# Fitting a Minibinder to the Surface of RimM

A protein surface that mixes exposed hydrocarbon, acidic side chains and open backbone poses a chemical problem: a binder must cover the nonpolar parts without stranding polar groups away from water. The target here, ribosome maturation factor RimM from Leuconostoc mesenteroides subsp. mesenteroides, presented such a surface to a 93-residue minibinder.

Target sequence: MTNTENYFKVGTIVNTHGIRGEVKIMAITDFAQDRFKKGADLFIDTKQGRIPVKVQSSRLHKNMWLVLFVGVTNINEIEKYKGDDVYIEGTARPELEDDQYYYDEIIDSTVVDLDGNKIGVVKEIMETGANDVWIVQRDGQSDALIPMIDDVVKSVDVDAKLITIDALEGLLD

Starting binder sequence: MEIRIFRYKGNIIIFVFSDDDDLEAFLRLVRRLARELKEEMEDSDDPDIKRFIINWYNNGDEGVITIKKDEDGDVVVYEIRGRAMGRIRYEER

In silico complex, binder last:
């Protein structure tokens, strides 16, 4: 068995809500709707360890997620979790649509041109709010700034950590 | 329309975001900006500025205009245009 388990923080319980024991979670993930969907398996990080919980219901209210866990029937059962962080096990992260990539799938990927010549390695991503720019560190040369445009990025093989670009005139120099 | 400016190791990167239905009208404004930056580079000897880069986005269309001096000191302009090919998703910000 070579499986490695990672946990990712998805939010923090900031308060309780209602007498039936909803918690109010401040989410820190782009995937909050999926993470807090009915049936989702989460973990609360407490002083006594990480406690598995399952989402019974959730709803978004004023930029906060109101989440009820299976088996919770009143506020007294969950008040102790105020201030605790909530995690998901890494193997449960959602499969992305074809035009989306996780950050860690792009960072440290090798970038090659159409002939297979190595250009460099992605070391940073400049987040722009729409399409990001990959900062590619090159041996003995200035960093390349690679935009996520279809005429530039020809393939992304997330399993191989290999990105193929068309080194169009002006792009690398 | 939103404009953001970043500096990275001698690059001045100008991001221009819009949701304008008239792409060609938007691009005329982007190209006017590029012309102004070309003139700025032609008039400047600032050794700390290697390139001006305009990254523009409008409704799924995207492009890059790069303005720099060539080895002879002449200011050259390169343009790449295409469609946005993806987004990066962050599990933890």
């Amino acid at each position: 068995m070579t499986n490695t388990e990672n946990y990712f923080k998805v939010g923090t319980i900031v308060n309780t809500h209602g007498i039936r024991g909803e918690v109010k979670i401040m989410a820190i993930t782009d995937f909050a709707q999926d993470r807090f969907k009915k049936g989702a398996d989460l973990f609360i990080d407490t002083k006594q360890g990480r406690i598995p919980v399952k989402v019974q219901s959730s709803r978004l209210h004023k930029n906060m997620w109101l989440v009820l866990f299976v088996g919770v029937t009143n506020i007294n059962e969950i008040e102790k979790y105020k201030g605790d962080d909530v995690y998901i096990e890494g193997t449960a992260r959602p499969e992305l649509e074809d035009d989306q990539y996780y950050y860690d799938e792009i960072i440290d990927s090798t970038v090659v041109d159409l002939d297979g010549n190595k250009i460099g390695v992605v070391k940073e991503i400049m987040e722009t709010g729409a399409n990001d720019v990959w900062i590619v560190q090159r041996d003995g040369q200035s960093d390349a700034l690679i935009p996520m445009i279809d005429d530039v990025v020809k393939s992304v093989d997330v399993d191989a950590k290999l990105i193929t670009i068309d080194a169009l005139e002006g792009l690398l120099d | 329309m939103e404009i953001r400016i970043f500096r990275y190791k001698g690059n001045i990167i100008i991001f221009v975001f819009s949701d304008d239905d008239d792409l060609e009208a938007f691009l005329r404004l982007v190209r006017r900006l590029a012309r102004e930056l070309k003139e700025e580079m032609e008039d400047s000897d600032d050794p700390d500025i290697k390139r001006f880069i305009i990254n523009w986005y409008n409704n799924g269309d995207e492009g890059v205009i790069t303005i720099k001096k060539d080895e002879d000191g002449d200011v050259v302009v390169y343009e790449i245009r295409g469609r946005a090919m993806g987004r990066i998703r962050y599990e933890e910000r």

Each step made one substitution in the binder and was compared with the best design so far. All structures and binding effects were computed, not measured, and may be mistaken.

## The first two strands

The R4V variant was thought to leave the binder just as able to bind RimM. Binder R4, on the first strand, had hydrogen-bonded to the backbone of target T128, whereas valine found no lasting partner. That bond apparently mattered little, and the starting design was retained.

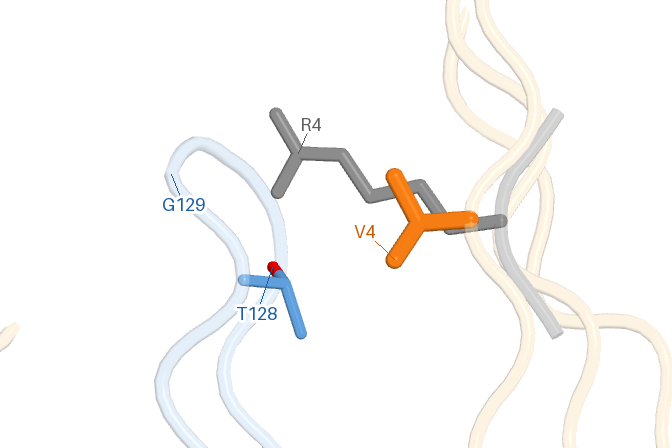
R4V beside target T128 and G129, with the old side chain gray, the new one orange and target residues blue. Each close-up shows one of several predicted models, with close polar atoms joined by dashes; the text follows the consensus of the predictions, so the two can differ.

I13F, on the second strand, was predicted to weaken binding. Phenylalanine met target M126 and L145, just as isoleucine had, while binder N11 lost its contact with target L145. The larger ring may have fitted this nonpolar patch less comfortably, and isoleucine stayed.

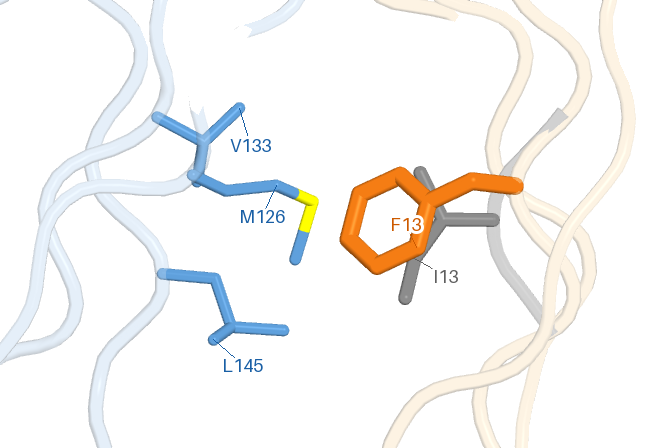
I13F with target M126, V133 and L145.

The binder with F15A, farther along that strand, was a stronger predicted hit than the starting design. Phenylalanine had touched target M126, T128 and V133; alanine reached only T128. However, binder F6 now met target T128, binder F17 met target G129, and binder N55 hydrogen-bonded to the backbone of target N131. Removing the ring plausibly let the sheet settle against this target loop. F15A was carried forward.

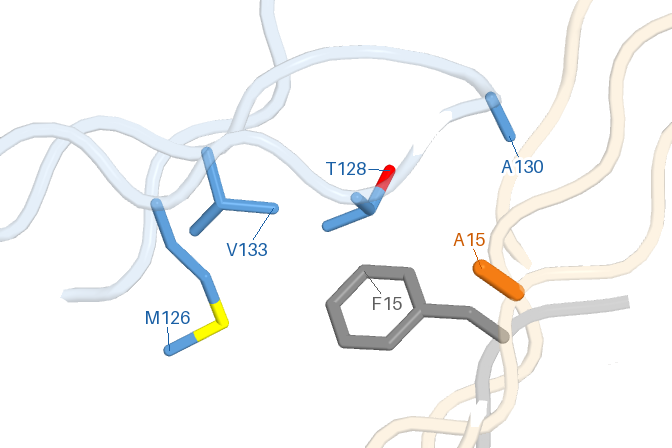
F15A with target M126, T128, A130 and V133.

## The fourth strand

Per the model, T66H probably impaired recognition of the target. Threonine had only grazed target G170, whereas histidine hydrogen-bonded to its backbone and leaned against target L171. Meanwhile, binder E62 and I80 both lost contact with target I149, suggesting that the local gain disturbed the fit elsewhere. Threonine was kept.

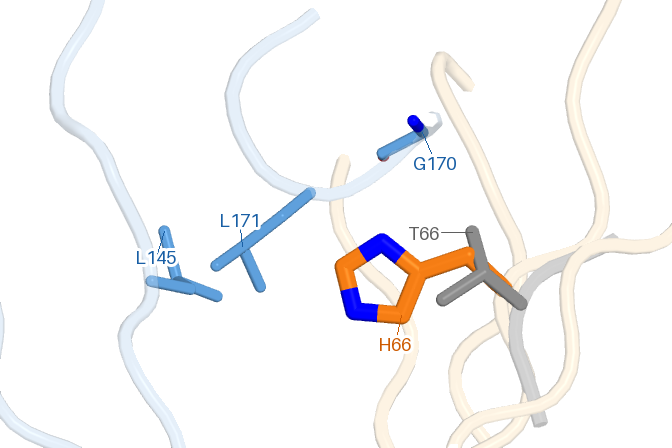
T66H with target L145, G170 and L171.

The E62L mutant was classed, by prediction, as slightly affinity-enhancing. Glutamate had rested against target I149; leucine kept that contact and added target N131. An uncharged side chain probably suited the neighboring isoleucine better than a carboxylate, which is costly to shield from water. E62L joined F15A in the best design so far.

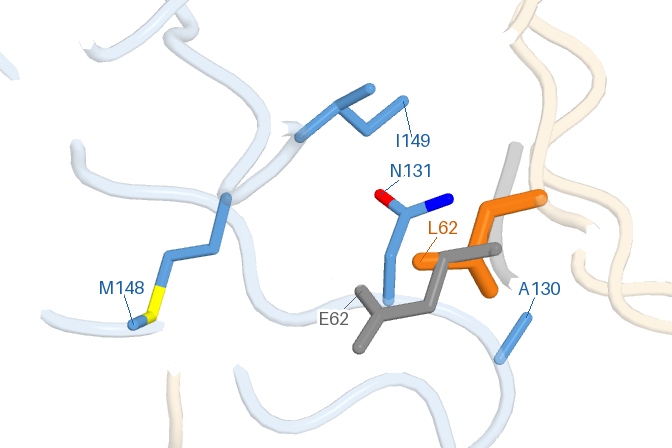
E62L with target N131 and I149.

The V64R variant was judged likely to bind about as well as the best design so far. Arginine preserved valine's contact with target P147 and hydrogen-bonded to the backbone of target L145, but binder N55 lost its hydrogen bonds to target N131. Gains and losses may have cancelled, and valine remained.

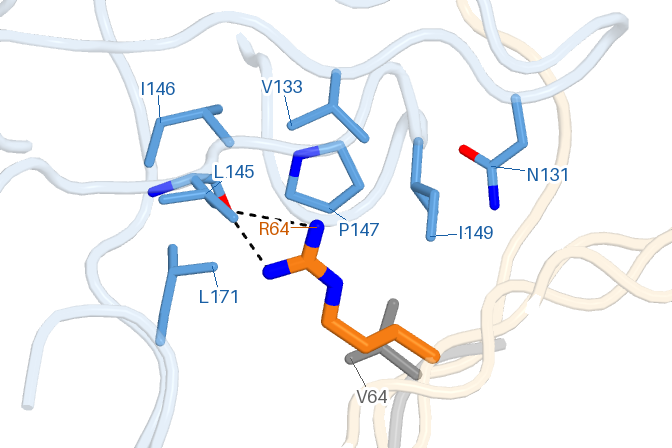
V64R with target N131, L145 and P147.

## Around target I149

M85R, in the loop before the sixth strand, was thought to leave the binder less able to bind. Methionine had lain against target Y101, M148, I149, D150 and V153. Arginine reached the same residues, hydrogen-bonding to Y101 and the V153 backbone, and formed a salt bridge with target D99. Elsewhere, binder I88 lost target I106 and binder N55 lost its bond to the target N131 backbone. These mixed changes did not clearly explain the result, and methionine stayed.

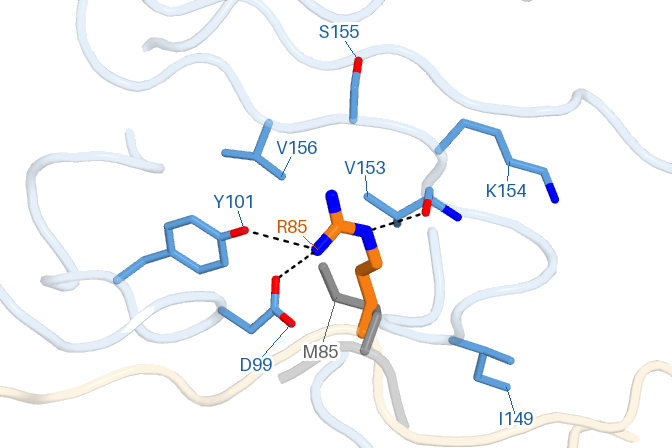
M85R with target D99, Y101, I149 and V153.

L62Y, on the fourth strand, weakened the computed binding. Tyrosine touched target N131 and I149 as leucine had, so its bulk brought no new partner, and binder N55 no longer nestled against N131. The site may have been too tight for an aromatic ring. Leucine was retained.

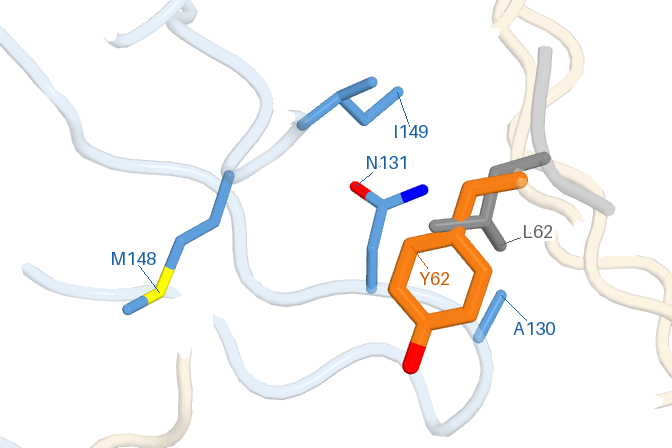
L62Y with target N131 and I149.

## The target loop at A130

The binder with F17T, on the second strand, was a stronger modelled hit than the best design so far. Phenylalanine had covered target G129 and A130, while threonine touched only A130. Farther away, binder R89 gained a hydrogen bond to the backbone of target D30. A small, strand-favoring residue perhaps suited a target loop that offered little side-chain surface to a ring. F17T was carried forward with F15A and E62L.

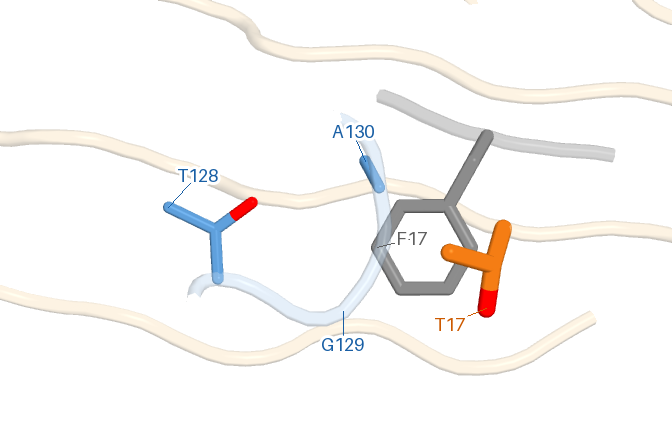
F17T with target T128, G129 and A130.

According to the model, Y57L, on the third strand, probably left recognition intact. Both side chains rested against target A130, which suggested that this small nonpolar contact did not require a ring. With no advantage from leucine, tyrosine stayed.

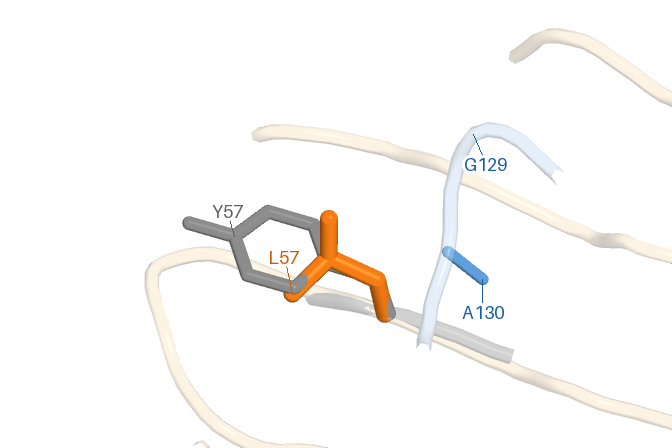
Y57L with target G129 and A130.

## Along target P147 to V153

The V64E mutant, altered on the fourth strand, was predicted to be slightly affinity-reducing. Glutamate kept valine's contact with target P147, but the backbone of binder G63 lost a hydrogen bond to target N131. Since arginine had been tolerated here, the cost may have come from negative charge facing an acidic target. The substitution was dropped.

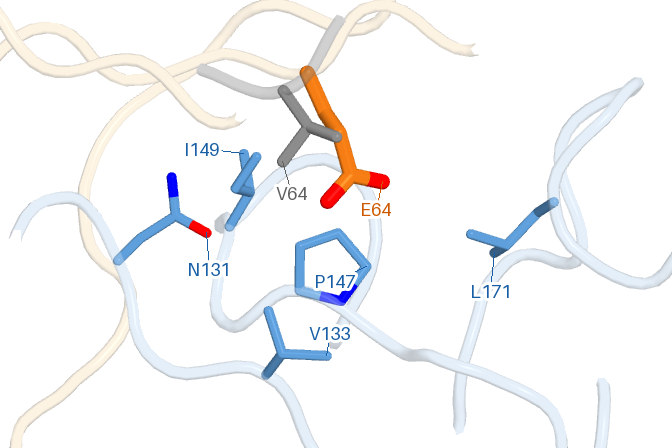
V64E with target N131, P147 and I149.

The G86Y variant was expected to bind less avidly than the best design so far. This loop glycine had scarcely brushed target D99, Y101 and M148; tyrosine pressed against them and target V153. Neighboring binder M85, however, lost target Y101, M148 and I149. The ring appeared to compete with methionine for the same surface, and glycine was kept.

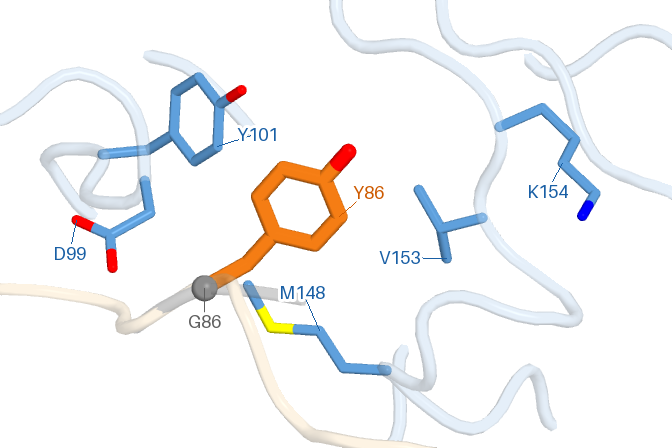
G86Y with target D99, Y101, M148 and V153.

The L62T variant was thought to be just as able to bind. Threonine maintained the fourth strand's contact with target I149 and replaced leucine's packing against target N131 with a hydrogen bond. Position 62 thus seemed to accept uncharged, nonaromatic side chains of differing polarity. Leucine remained.

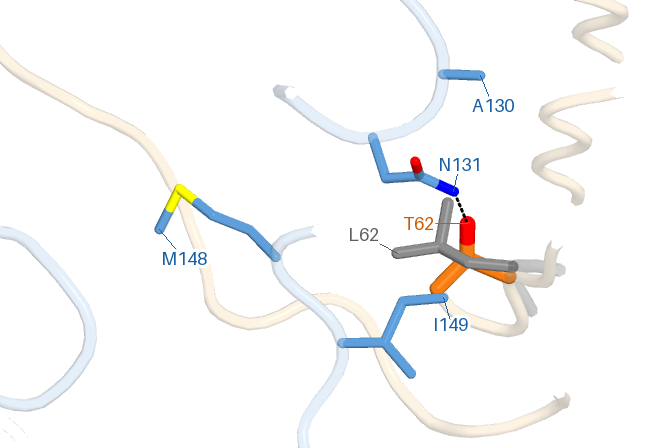
L62T with target N131 and I149.

## The sixth strand and the binder loops

I88T, on the sixth strand, slightly weakened predicted binding. Isoleucine had sat among target Y103, I106, I125 and M148. Threonine kept Y103 and I125 and hydrogen-bonded to target D132, but lost I106 and M148. The polar gain probably fell short of repaying the lost hydrophobic packing, and isoleucine stayed.

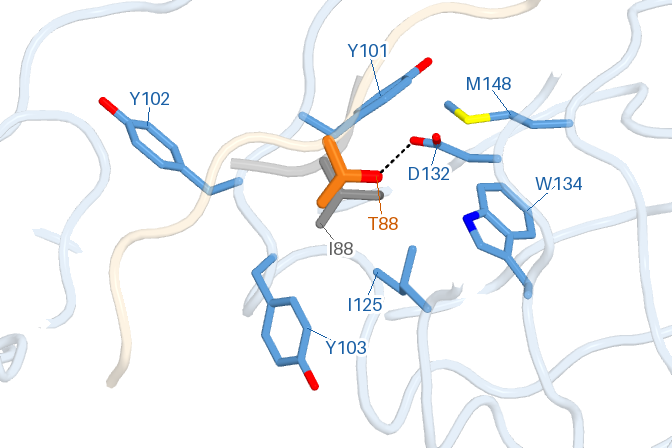
I88T with target Y103, I125, D132 and M148.

The binder with K9H was, in the model, a comparable hit to the best design so far. Lysine, in the loop between the first two strands, had formed a salt bridge with target D143, while histidine made no persistent contact. Salt bridges open to water often contribute little, which may have applied here. Lysine was retained.

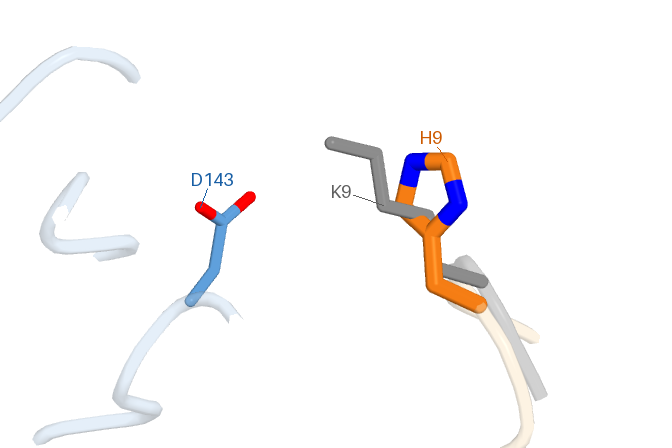
K9H with target D143.

Per the model, M85R, now made in the design carrying F17T, probably left recognition intact. Arginine again exchanged methionine's packing against target Y101 for a hydrogen bond and paired with target D99. This time binder I88 kept its contact with target I106, a possible but unproven reason for the milder result. Methionine remained.

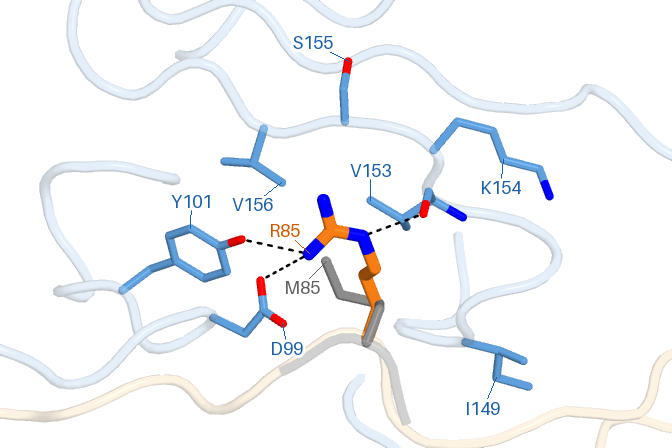
M85R in the F17T background, with target D99, Y101, I149 and V153.

## The whole interface

The best design overall combined F15A, T17 from F17T, and E62L. It ranked far above the start in predicted binding, and its interface was modelled with confidence.

Final binder sequence: MEIRIFRYKGNIIIAVTSDDDDLEAFLRLVRRLARELKEEMEDSDDPDIKRFIINWYNNGDLGVITIKKDEDGDVVVYEIRGRAMGRIRYEER

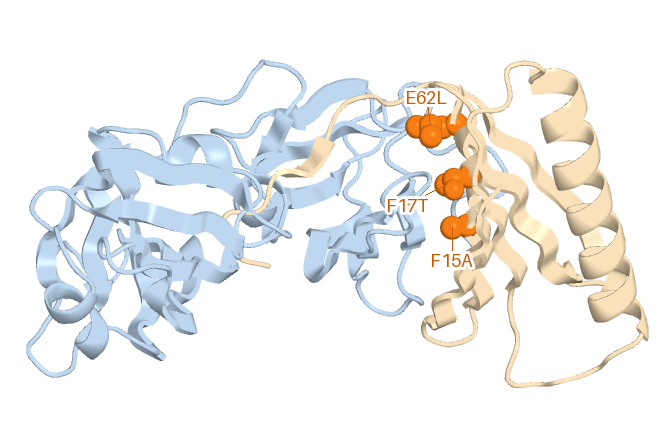
The final complex, with the target pale blue, the binder pale orange and the side chains changed by F15A, F17T and E62L as orange spheres.

The predictions favored a binder whose sixth strand paired, through the backbones of R87 and R89, with target D99, Y101 and Y103. Beside this pairing, hydrophobic binder I88 filled a nonpolar cluster, and binder G86 left room for M85. Binder F6, Y8 and I13 covered target M126, while binder E91 formed a salt bridge with target R35, and binder R93 with target D30 and E127. Many of these residues were never varied, so their importance was inferred from structure alone.

Facing the target loop from T128 to N131, the predictions favored small side chains at binder positions 15 and 17, and leucine or threonine at 62. They disfavored the rings tried at 13, 62, 66 and 86 and, more mildly, glutamate at 64 and threonine at 88. Arginine at 85 was neutral at best. Overall, the modelled target rewarded a close fit across the binder's sheet more than extra contacts from any one large side chain.